Side chains at the interface of a minibinder and a HepT-like protein

The target was a HepT-like domain-containing protein from Spirochaetota, possibly a single domain of it, with this sequence: MSETIQTLRAILTESREQLDELYRTVNQVYDEDLPKIGRSNRSALMVAGLLENYYTCLETLFVRIAQTFENNLSPERWHTDLLERMALSIEGVRIAAVSRENQSRLTELLKFRHFRRYFFELEYDWDRLAFLRKKLDQAHPVVLRDLATFDEFLHALNAK

The starting design was a helical minibinder of 80 residues: MSVEEILEILKEIISNATDEKVKKRLSAGYKFIVDQYEKGDPEEDLRYYIKYLAKLVQKYREALSDEDLEKARKILEELS

Here is the predicted structure of the unmutated complex.
């Protein structure tokens, strides 16, 4: 089968491992670090950075999926946001990489990354970080499930 | 006060900034919020982002008039 599909499967495996490591690190900060150092703007930077890294890791994978399956599609598809595209099954091309239930949760992480870009001089709101942590807690197991399903799709393509 | 009215006030405040780097910096935050407004983000989220733009305006007080800083302060109080 295509070297491109084999390469994408390897990237998917690495991305799933990296996402799981980032999630465990978030948990370690909350369970081990925050009780010791408290909720300050400095510790908020740790949490905010991990949330951004999580979405950036996922987005990097999404870019590779799009490059593999969508480079030859019509220009209209290039105008749709990447996360929205990953939540779509494209008939005859690929299944969705993101389930519909998870799209809103991941959108909150994306919006937070954009927020950080435009308001980086200001202190974080711990209530907002708690909201985002809850969204990540809900999203992460579904991300892993959706990527496992996508890997099965890639495996099926590879077997032909 | 509506999100639209608040955004018009903030746009005017930013246009009055006396330092071009500050104007560009504040305009980037403003544009982020307008982009979310155009995407149909909930009013609660837009008001949250506006609170942060008002805080950013206060941070760059040296490039703004006392009148404009007072307008930003009132917006921040309303959204608190």
């Amino acid at each position: 089968m295509s070297e491109t599909i084999q390469t994408l499967r390897a990237i998917l495996t690495e991305s799933r491992e990296q996402l799981d490591e980032l999630y465990r690190t978030v948990n370690q900060v909350y369970d081990e670090d925050l009780p010791k150092i408290g909720r300050s703007n400095r510790s908020a930077l740790m949490v905010a950075g991990l949330l951004e890294n999580y979405y950036t890791c996922l987005e990097t994978l999404f870019v590779r999926i799009a490059q593999t399956f969508e480079n030859n599609l019509s220009p209209e598809r290039w105008h749709t946001d990447l996360l929205e595209r990953m939540a779509l099954s494209i008939e005859g091309v690929r299944i969705a990489a993101v389930s519909r239930e998870n799209q809103s949760r991941l959108t909150e992480l994306l919006k937070f990354r954009h927020f950080r870009r435009y308001f980086f001089e200001l202190e974080y709101d711990w209530d907002r970080l708690a909201f985002l942590r809850k969204k990540l807690d809900q999203a992460h197991p579904v991300v892993l499930r959706d990527l496992a399903t996508f890997d099965e799709f890639l495996h099926a393509l590879n077997a032909k | 006060m509506s999100v639209e009215e608040i955004l018009e006030i903030l746009k005017e405040i930013i246009s009055n900034a006396t330092d071009e780097k500050v104007k560009k910096r504040l305009s980037a935050g403003y544009k982020f919020i307008v982009d979310q407004y155009e995407k149909g983000d909930p009013e609660e989220d837009l008001r949250y982002y506006i609170k942060y733009l008002a805080k950013l305006v206060q941070k760059y007080r040296e490039a703004l008039s006392d009148e404009d800083l007072e307008k930003a302060r009132k917006i921040l109080e309303e959204l608190s």

The site ran from Glu108 to Arg128 of the target. Its aromatic centre comprised His114, Phe115 and Tyr118 on a helix and Phe119 in the following loop. That loop continued through Phe120, Glu121 and Leu122 to Asp125, while the helical residues Glu108, Lys111 and Arg128 formed a charged border.

The binder faced this surface with its second and third helices. Its Phe32, Tyr52 and Leu56 lay against the target's nonpolar side chains, its Arg25 paired with target Glu121, and its Asp41 and Asp45 paired with target Lys111. All structures and outcomes here were computed predictions, with no affinity measurements behind them. Each round was compared with the parent sequence, meaning the best design up to that point.

Round 1 made F32Y in the second helix, and the variant underperformed the parent sequence in silico. Binder Phe32 had rested against target His114, Phe115, Tyr118 and Phe119. Tyrosine lost Phe115, and target Phe119 traded its contacts with binder Leu53 and Leu56 for Ile33. The added hydroxyl probably fitted poorly among the rings and shifted the surrounding packing.

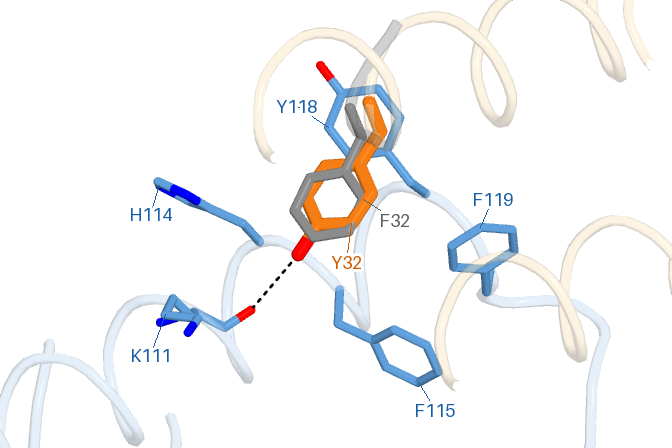
F32Y is shown with the old side chain in gray, the new one in orange and target residues, including His114, Phe115, Tyr118 and Phe119, in blue. Throughout, dashed lines are the polar contacts of just the one model drawn; the description keeps to bonds found in a majority of the models.

In round 2, F32W/L53K/K55Y underperformed by a wide margin in silico. Binder Phe32 and Leu53 had both touched target Phe119, and Lys55 had lain along target Leu122. The variant could not be placed reliably on the target. A larger ring or a charge beside the aromatic centre could each have been disruptive, but their effects were not separated.

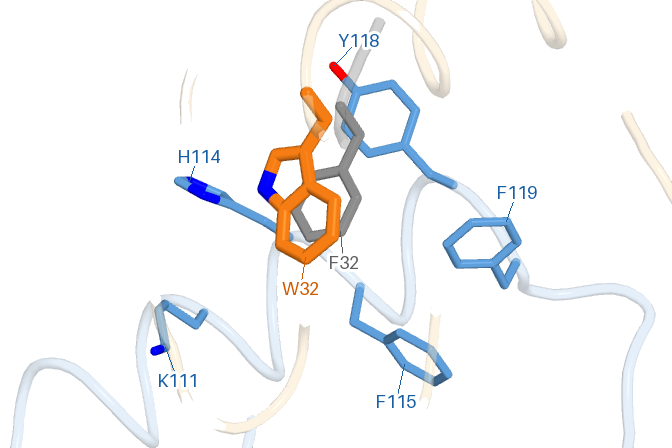
F32W is shown near target His114, Phe115, Tyr118 and Phe119, with the variant superimposed on the parent's pose.

Round 3 combined Y49W/Y52L/L56R in the third helix and heavily underperformed in silico. Between them, the original residues had covered target Phe115, Phe119, Glu121 and Leu122. No trustworthy complex emerged for the variant. Putting arginine where leucine had met a largely nonpolar surface was one plausible cause among the three mutations.

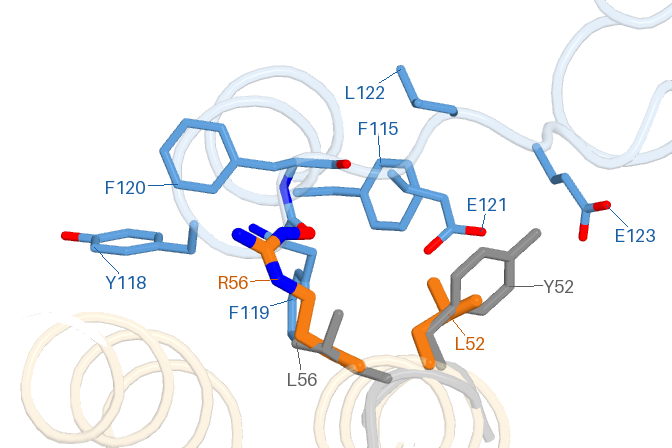
Y52L and L56R are shown with target Phe115 and the stretch from Tyr118 to Glu123.

With G29A in round 4, the binder outperformed its parent in silico. Gly29, in the second helix, had only grazed target Tyr118 and Phe119, whereas the alanine methyl group settled against Phe119. It probably filled a small gap, and alanine also favors a helix more than glycine does. G29A was carried forward.

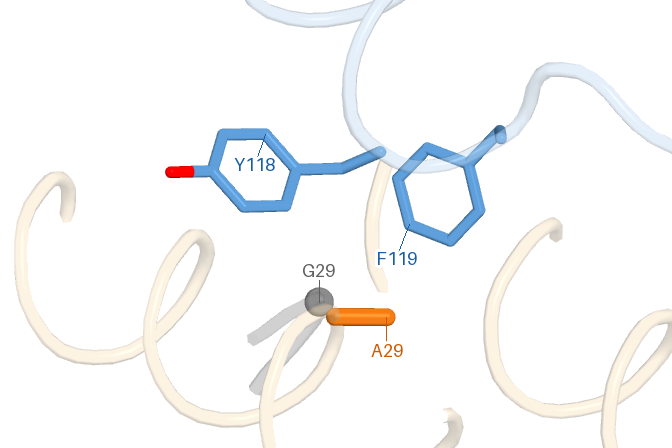
G29A is shown beside target Tyr118 and Phe119.

The round 5 mutation, Y48I, underperformed severely in silico. From the third helix, binder Tyr48 had spanned target Phe115 and Arg128, but isoleucine reached only Arg128. Binder Phe32 picked up contact with Phe115 without rescuing the design. The shorter, branched side chain seemed a poor substitute for a broad ring.

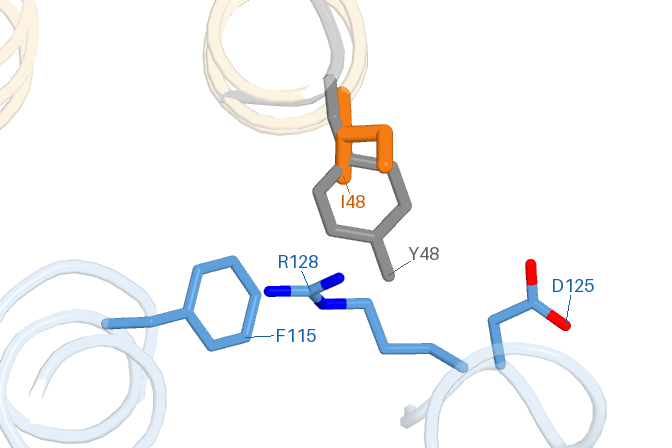
Y48I is shown with target Phe115, Asp125 and Arg128.

Round 6 introduced L56F, which greatly underperformed the parent sequence in silico. Binder Leu56 had nestled among target Phe119, Glu121 and Leu122, and phenylalanine retained only Phe119. Binder Arg25 also lost its hold on the target's Tyr118 backbone and Phe120, and binder Lys55 left Leu122. Although binder Lys59 gained polar bonds to Glu121, the rigid ring apparently disturbed the fit along the loop.

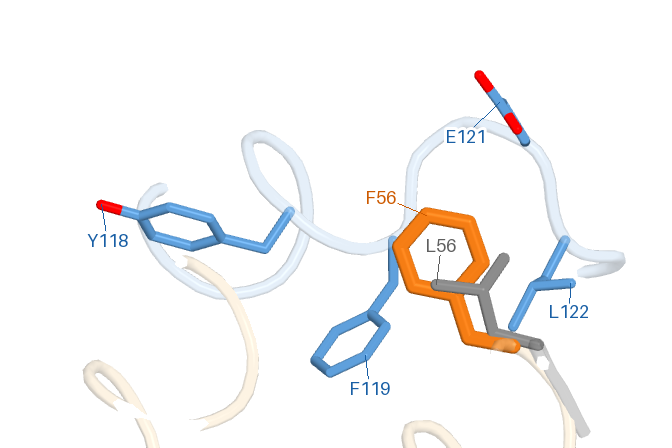
L56F is shown among target Tyr118, Phe119, Glu121 and Leu122.

E62D, in round 7, roughly matched the parent in silico. Neither acid at this third-helix position made a lasting contact with the target, so shortening the side chain presumably mattered little. The mutation was not kept.

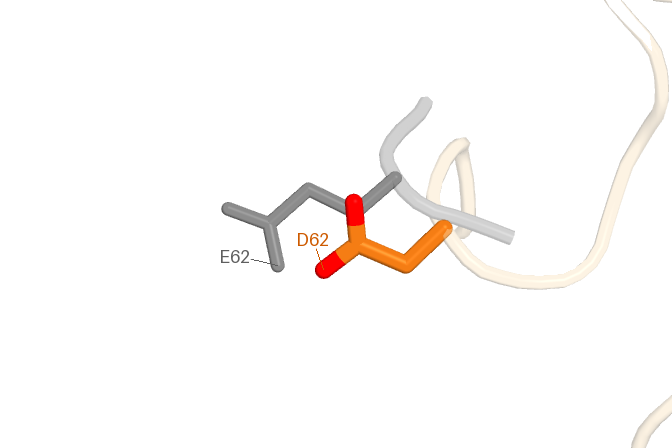
E62D is shown with no target residue near enough to be drawn.

Round 8 tested A28D/Y52R/L53S, and the combination underperformed in silico. Binder Ala28 had sat against target Tyr118, which aspartate scarcely reached. Arg52 preserved the tyrosine's packing and its hydrogen bond to the target's Glu123 backbone, but not the bond to the Asp125 backbone, while Ser53 still touched target Phe119. Greater polarity on a face meeting aromatic rings may have been the cost, though no single mutation could be blamed.

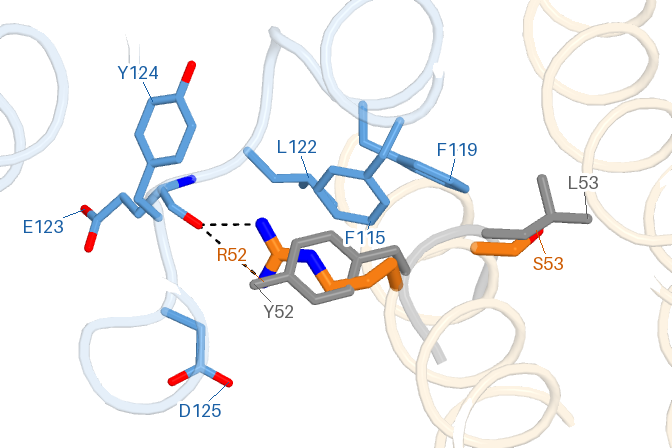
Y52R and L53S are shown with target Phe115, Phe119 and Leu122 through Asp125.

In round 9, Y52W underperformed the parent sequence in silico. Tryptophan still covered target Phe115, Phe119 and Leu122, but pressed against Glu123 and Asp125 where tyrosine had hydrogen-bonded to their backbone. Binder Lys55 lost target Leu122, while binder Tyr48 gained a hydrogen bond to Asp125. The larger ring may have crowded the loop.

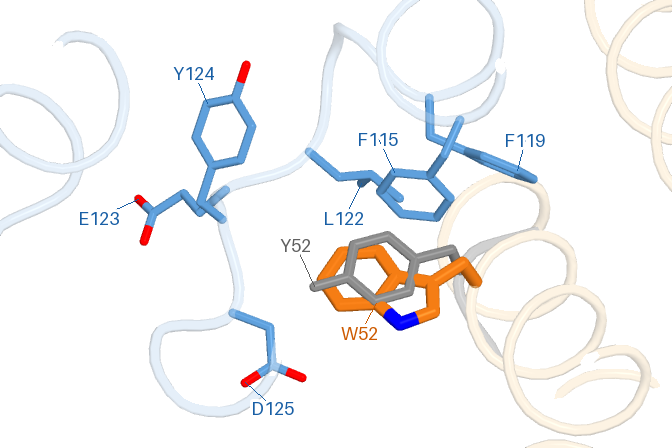
Y52W is shown near target Phe115, Phe119, Leu122, Glu123 and Asp125.

Round 10 made Q36A in the second helix, and this outperformed the parent in silico. Neither side chain engaged the target steadily. Binder Phe32 regained contact with target Phe115, but that had also happened in underperforming variants, so the contacts did not clearly explain the gain. Alanine may simply have steadied the helix. Q36A joined G29A in the parent sequence.

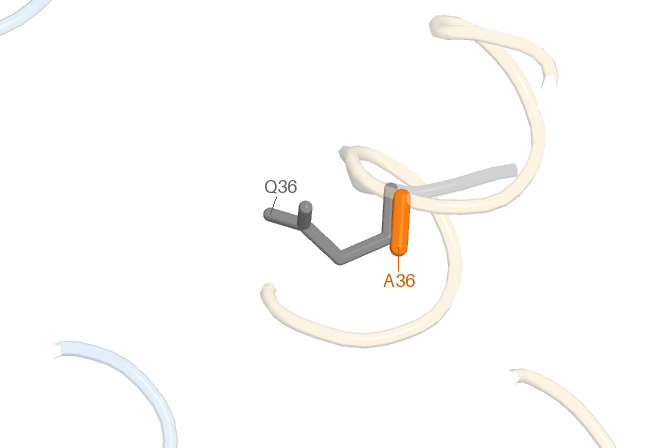
Q36A is shown without target residues, none being close enough to draw.

The round 11 variant, K51N/Y52M/Y60K, underperformed in silico. Binder position 51 had no persistent partner before or after. Met52 kept the nonpolar contacts but lost the hydrogen bond to the target's Glu123 backbone, and Lys60 replaced a hydrogen bond to target Glu121 with a salt bridge. Binder Leu56 also slipped off target Leu122. The new charge pair evidently did not make up for the other changes, whose individual costs remained unknown.

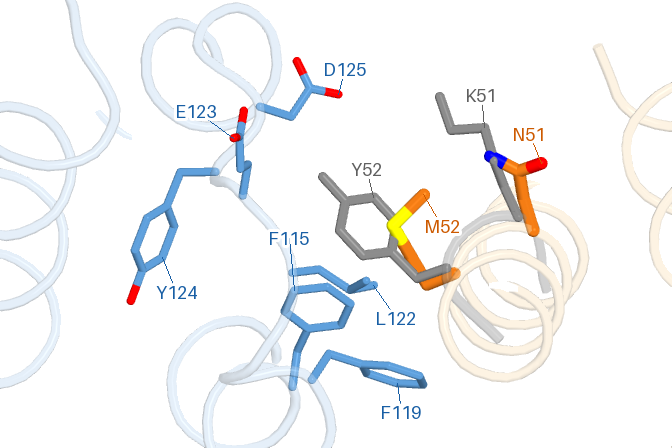
Y52M and K51N are shown with target Phe115, Phe119 and Leu122 through Asp125.

Round 12 brought R25Q, which underperformed its parent in silico. Binder Arg25 had hydrogen-bonded to the backbone of target Tyr118, leaned on Phe120 and formed a salt bridge with Glu121. Glutamine offered only a hydrogen bond to Glu121, and binder Leu56 lost touch with that residue. Both the reach and the charge of arginine probably mattered.

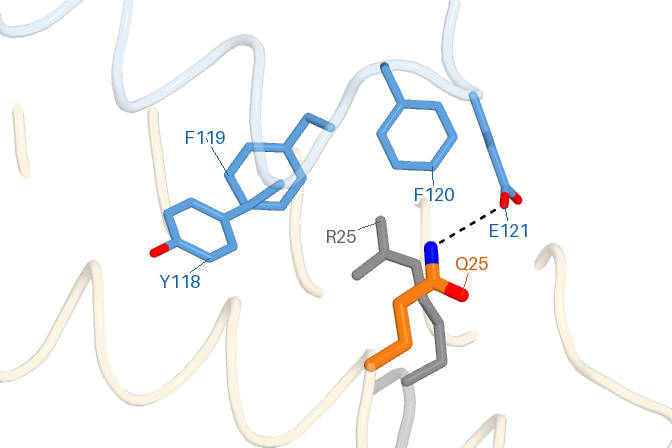
R25Q is shown beside target Tyr118, Phe119, Phe120 and Glu121.

In round 13, A29W/Y49E/Y52M underperformed drastically in silico. Binder Ala29 had fitted against target Phe119, Tyr49 against Phe115, and Tyr52 against both. The prediction gave no dependable bound arrangement, so new contacts could not be read. Bulk at position 29 and an acid facing Phe115 were both reasonable suspects.

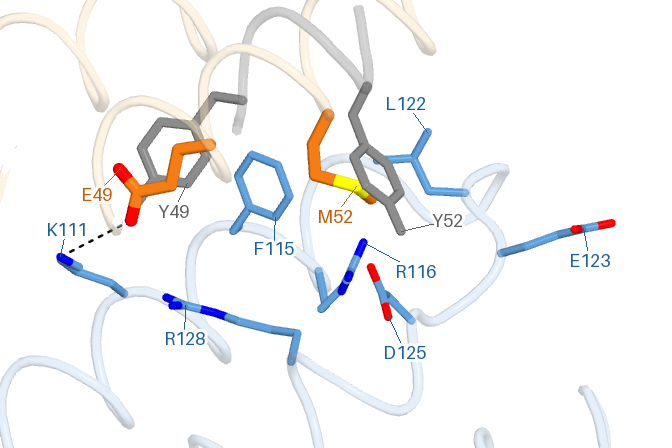
Y52M and Y49E are shown with target residues including Lys111, Phe115, Leu122 and Arg128.

Y52Q, in round 14, performed about level with the parent in silico. Glutamine stayed against target Phe115 and Phe119 while giving up Leu122 and the hydrogen bond to the Glu123 backbone. This suggested that neither the ring nor that bond was essential, and that tryptophan had more likely suffered from its size. The parent kept Tyr52.

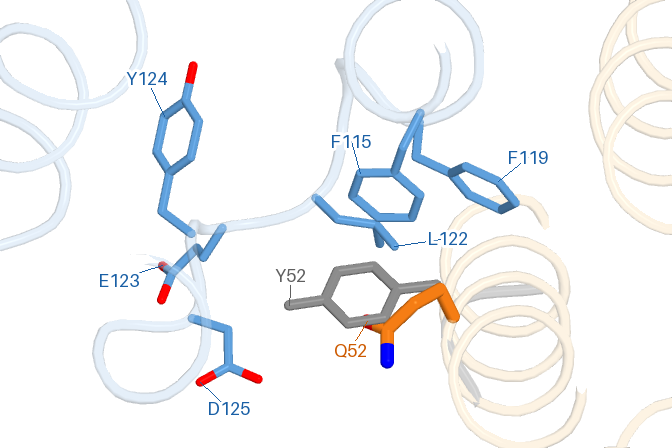
Y52Q is shown near target Phe115, Phe119, Leu122 and Glu123.

Round 15 tested A29M alone, and it underperformed by a large margin in silico. Where alanine had tucked against target Phe119, methionine left the binder without a credible docked position. Together with the glycine and tryptophan variants, this implied room for a methyl group and little more.

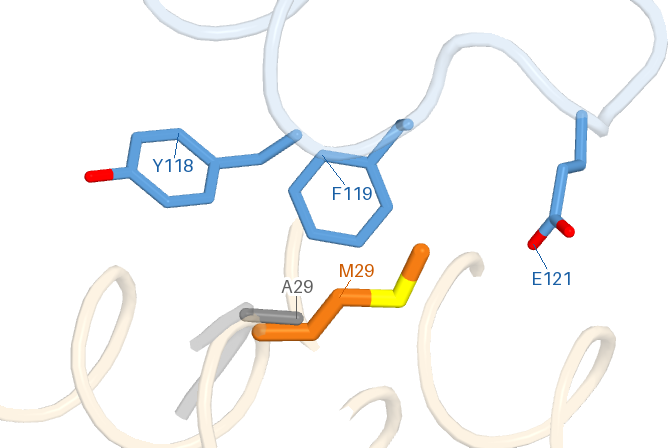
A29M is shown with target Tyr118, Phe119 and Glu121.

In round 16, S2T/I6R/D45N outperformed the parent sequence in silico. Binder positions 2, in the opening loop, and 6, in the first helix, had no sustained contact with the target in either form. Asp45, in the third helix, had paired with target Lys111 but also sat near the like charge of Glu108. Asparagine instead hydrogen-bonded to target Glu108 and Arg128. Elsewhere, binder Asp41 added packing against Lys111, Lys51 formed a salt bridge with target Asp125, and Tyr52 bonded to the Asp125 backbone. Relief of charge repulsion was a plausible explanation, although D45N was never tested alone. All three mutations were carried forward.

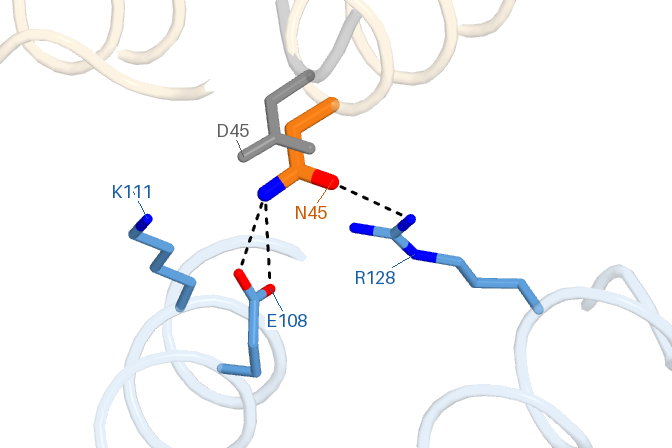
D45N is shown among target Glu108, Lys111 and Arg128.

Round 17 combined P42T/K59Y/L64M and came out about even with the parent in silico. In the binder's loops, Thr42 lost proline's faint touch on target Lys111, and position 64 remained without a steady partner. Tyr59 kept the lysine's contact with target Glu121 and added Leu122, while binder Tyr60 gained packing against Glu121. The extra contact brought no clear predicted benefit, and the mutations were not retained.

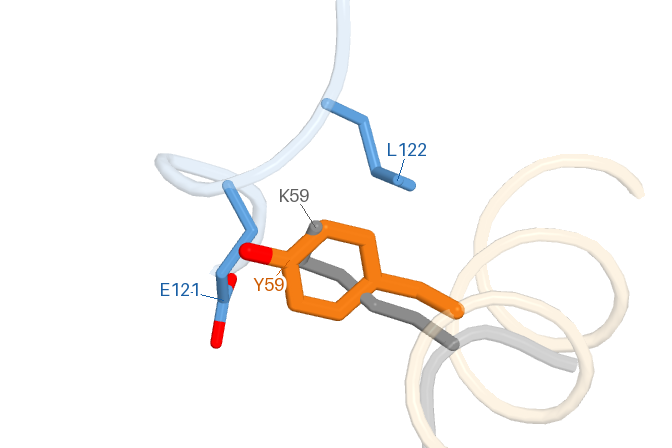
K59Y is shown beside target Glu121 and Leu122.

The best design overall was the round 16 variant, carrying S2T/I6R/G29A/Q36A/D45N. It far outperformed the starting design in silico, and its interface was predicted with confidence. Its sequence was: MTVEERLEILKEIISNATDEKVKKRLSAAYKFIVDAYEKGDPEENLRYYIKYLAKLVQKYREALSDEDLEKARKILEELS

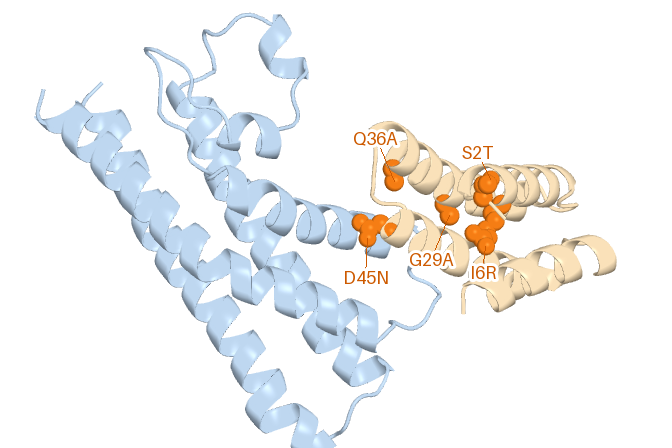
The whole final complex is shown with the target in pale blue, the binder in pale orange and the side chains that differ from the start as orange spheres.

The predictions favored a closely fitted nonpolar face over the target's Phe115, Tyr118, Phe119 and Leu122. On the binder, that meant alanine at 29, phenylalanine at 32, tyrosine at 48 and leucine at 56, each supported by single mutations. Binder Ala28, Tyr49 and Leu53 completed the face, though they were changed only in combinations. Position 52 accepted tyrosine or glutamine, and alanine was preferred to glutamine at 36, outside the direct interface.

Around that face, the predictions favored binder Arg25 reaching target Glu121 and the Tyr118 backbone. With less direct evidence, they also favored a neutral hydrogen-bonding residue at 45 near target Glu108, with binder Asp41 and Lys51 pairing with target Lys111 and Asp125. For predicted binding, the changes to avoid were extra bulk at binder positions 29, 52 or 56, a hydroxyl on the ring at 32, a short branched residue at 48, loss of the arginine at 25 and, more tentatively, new charges facing the target's aromatic centre.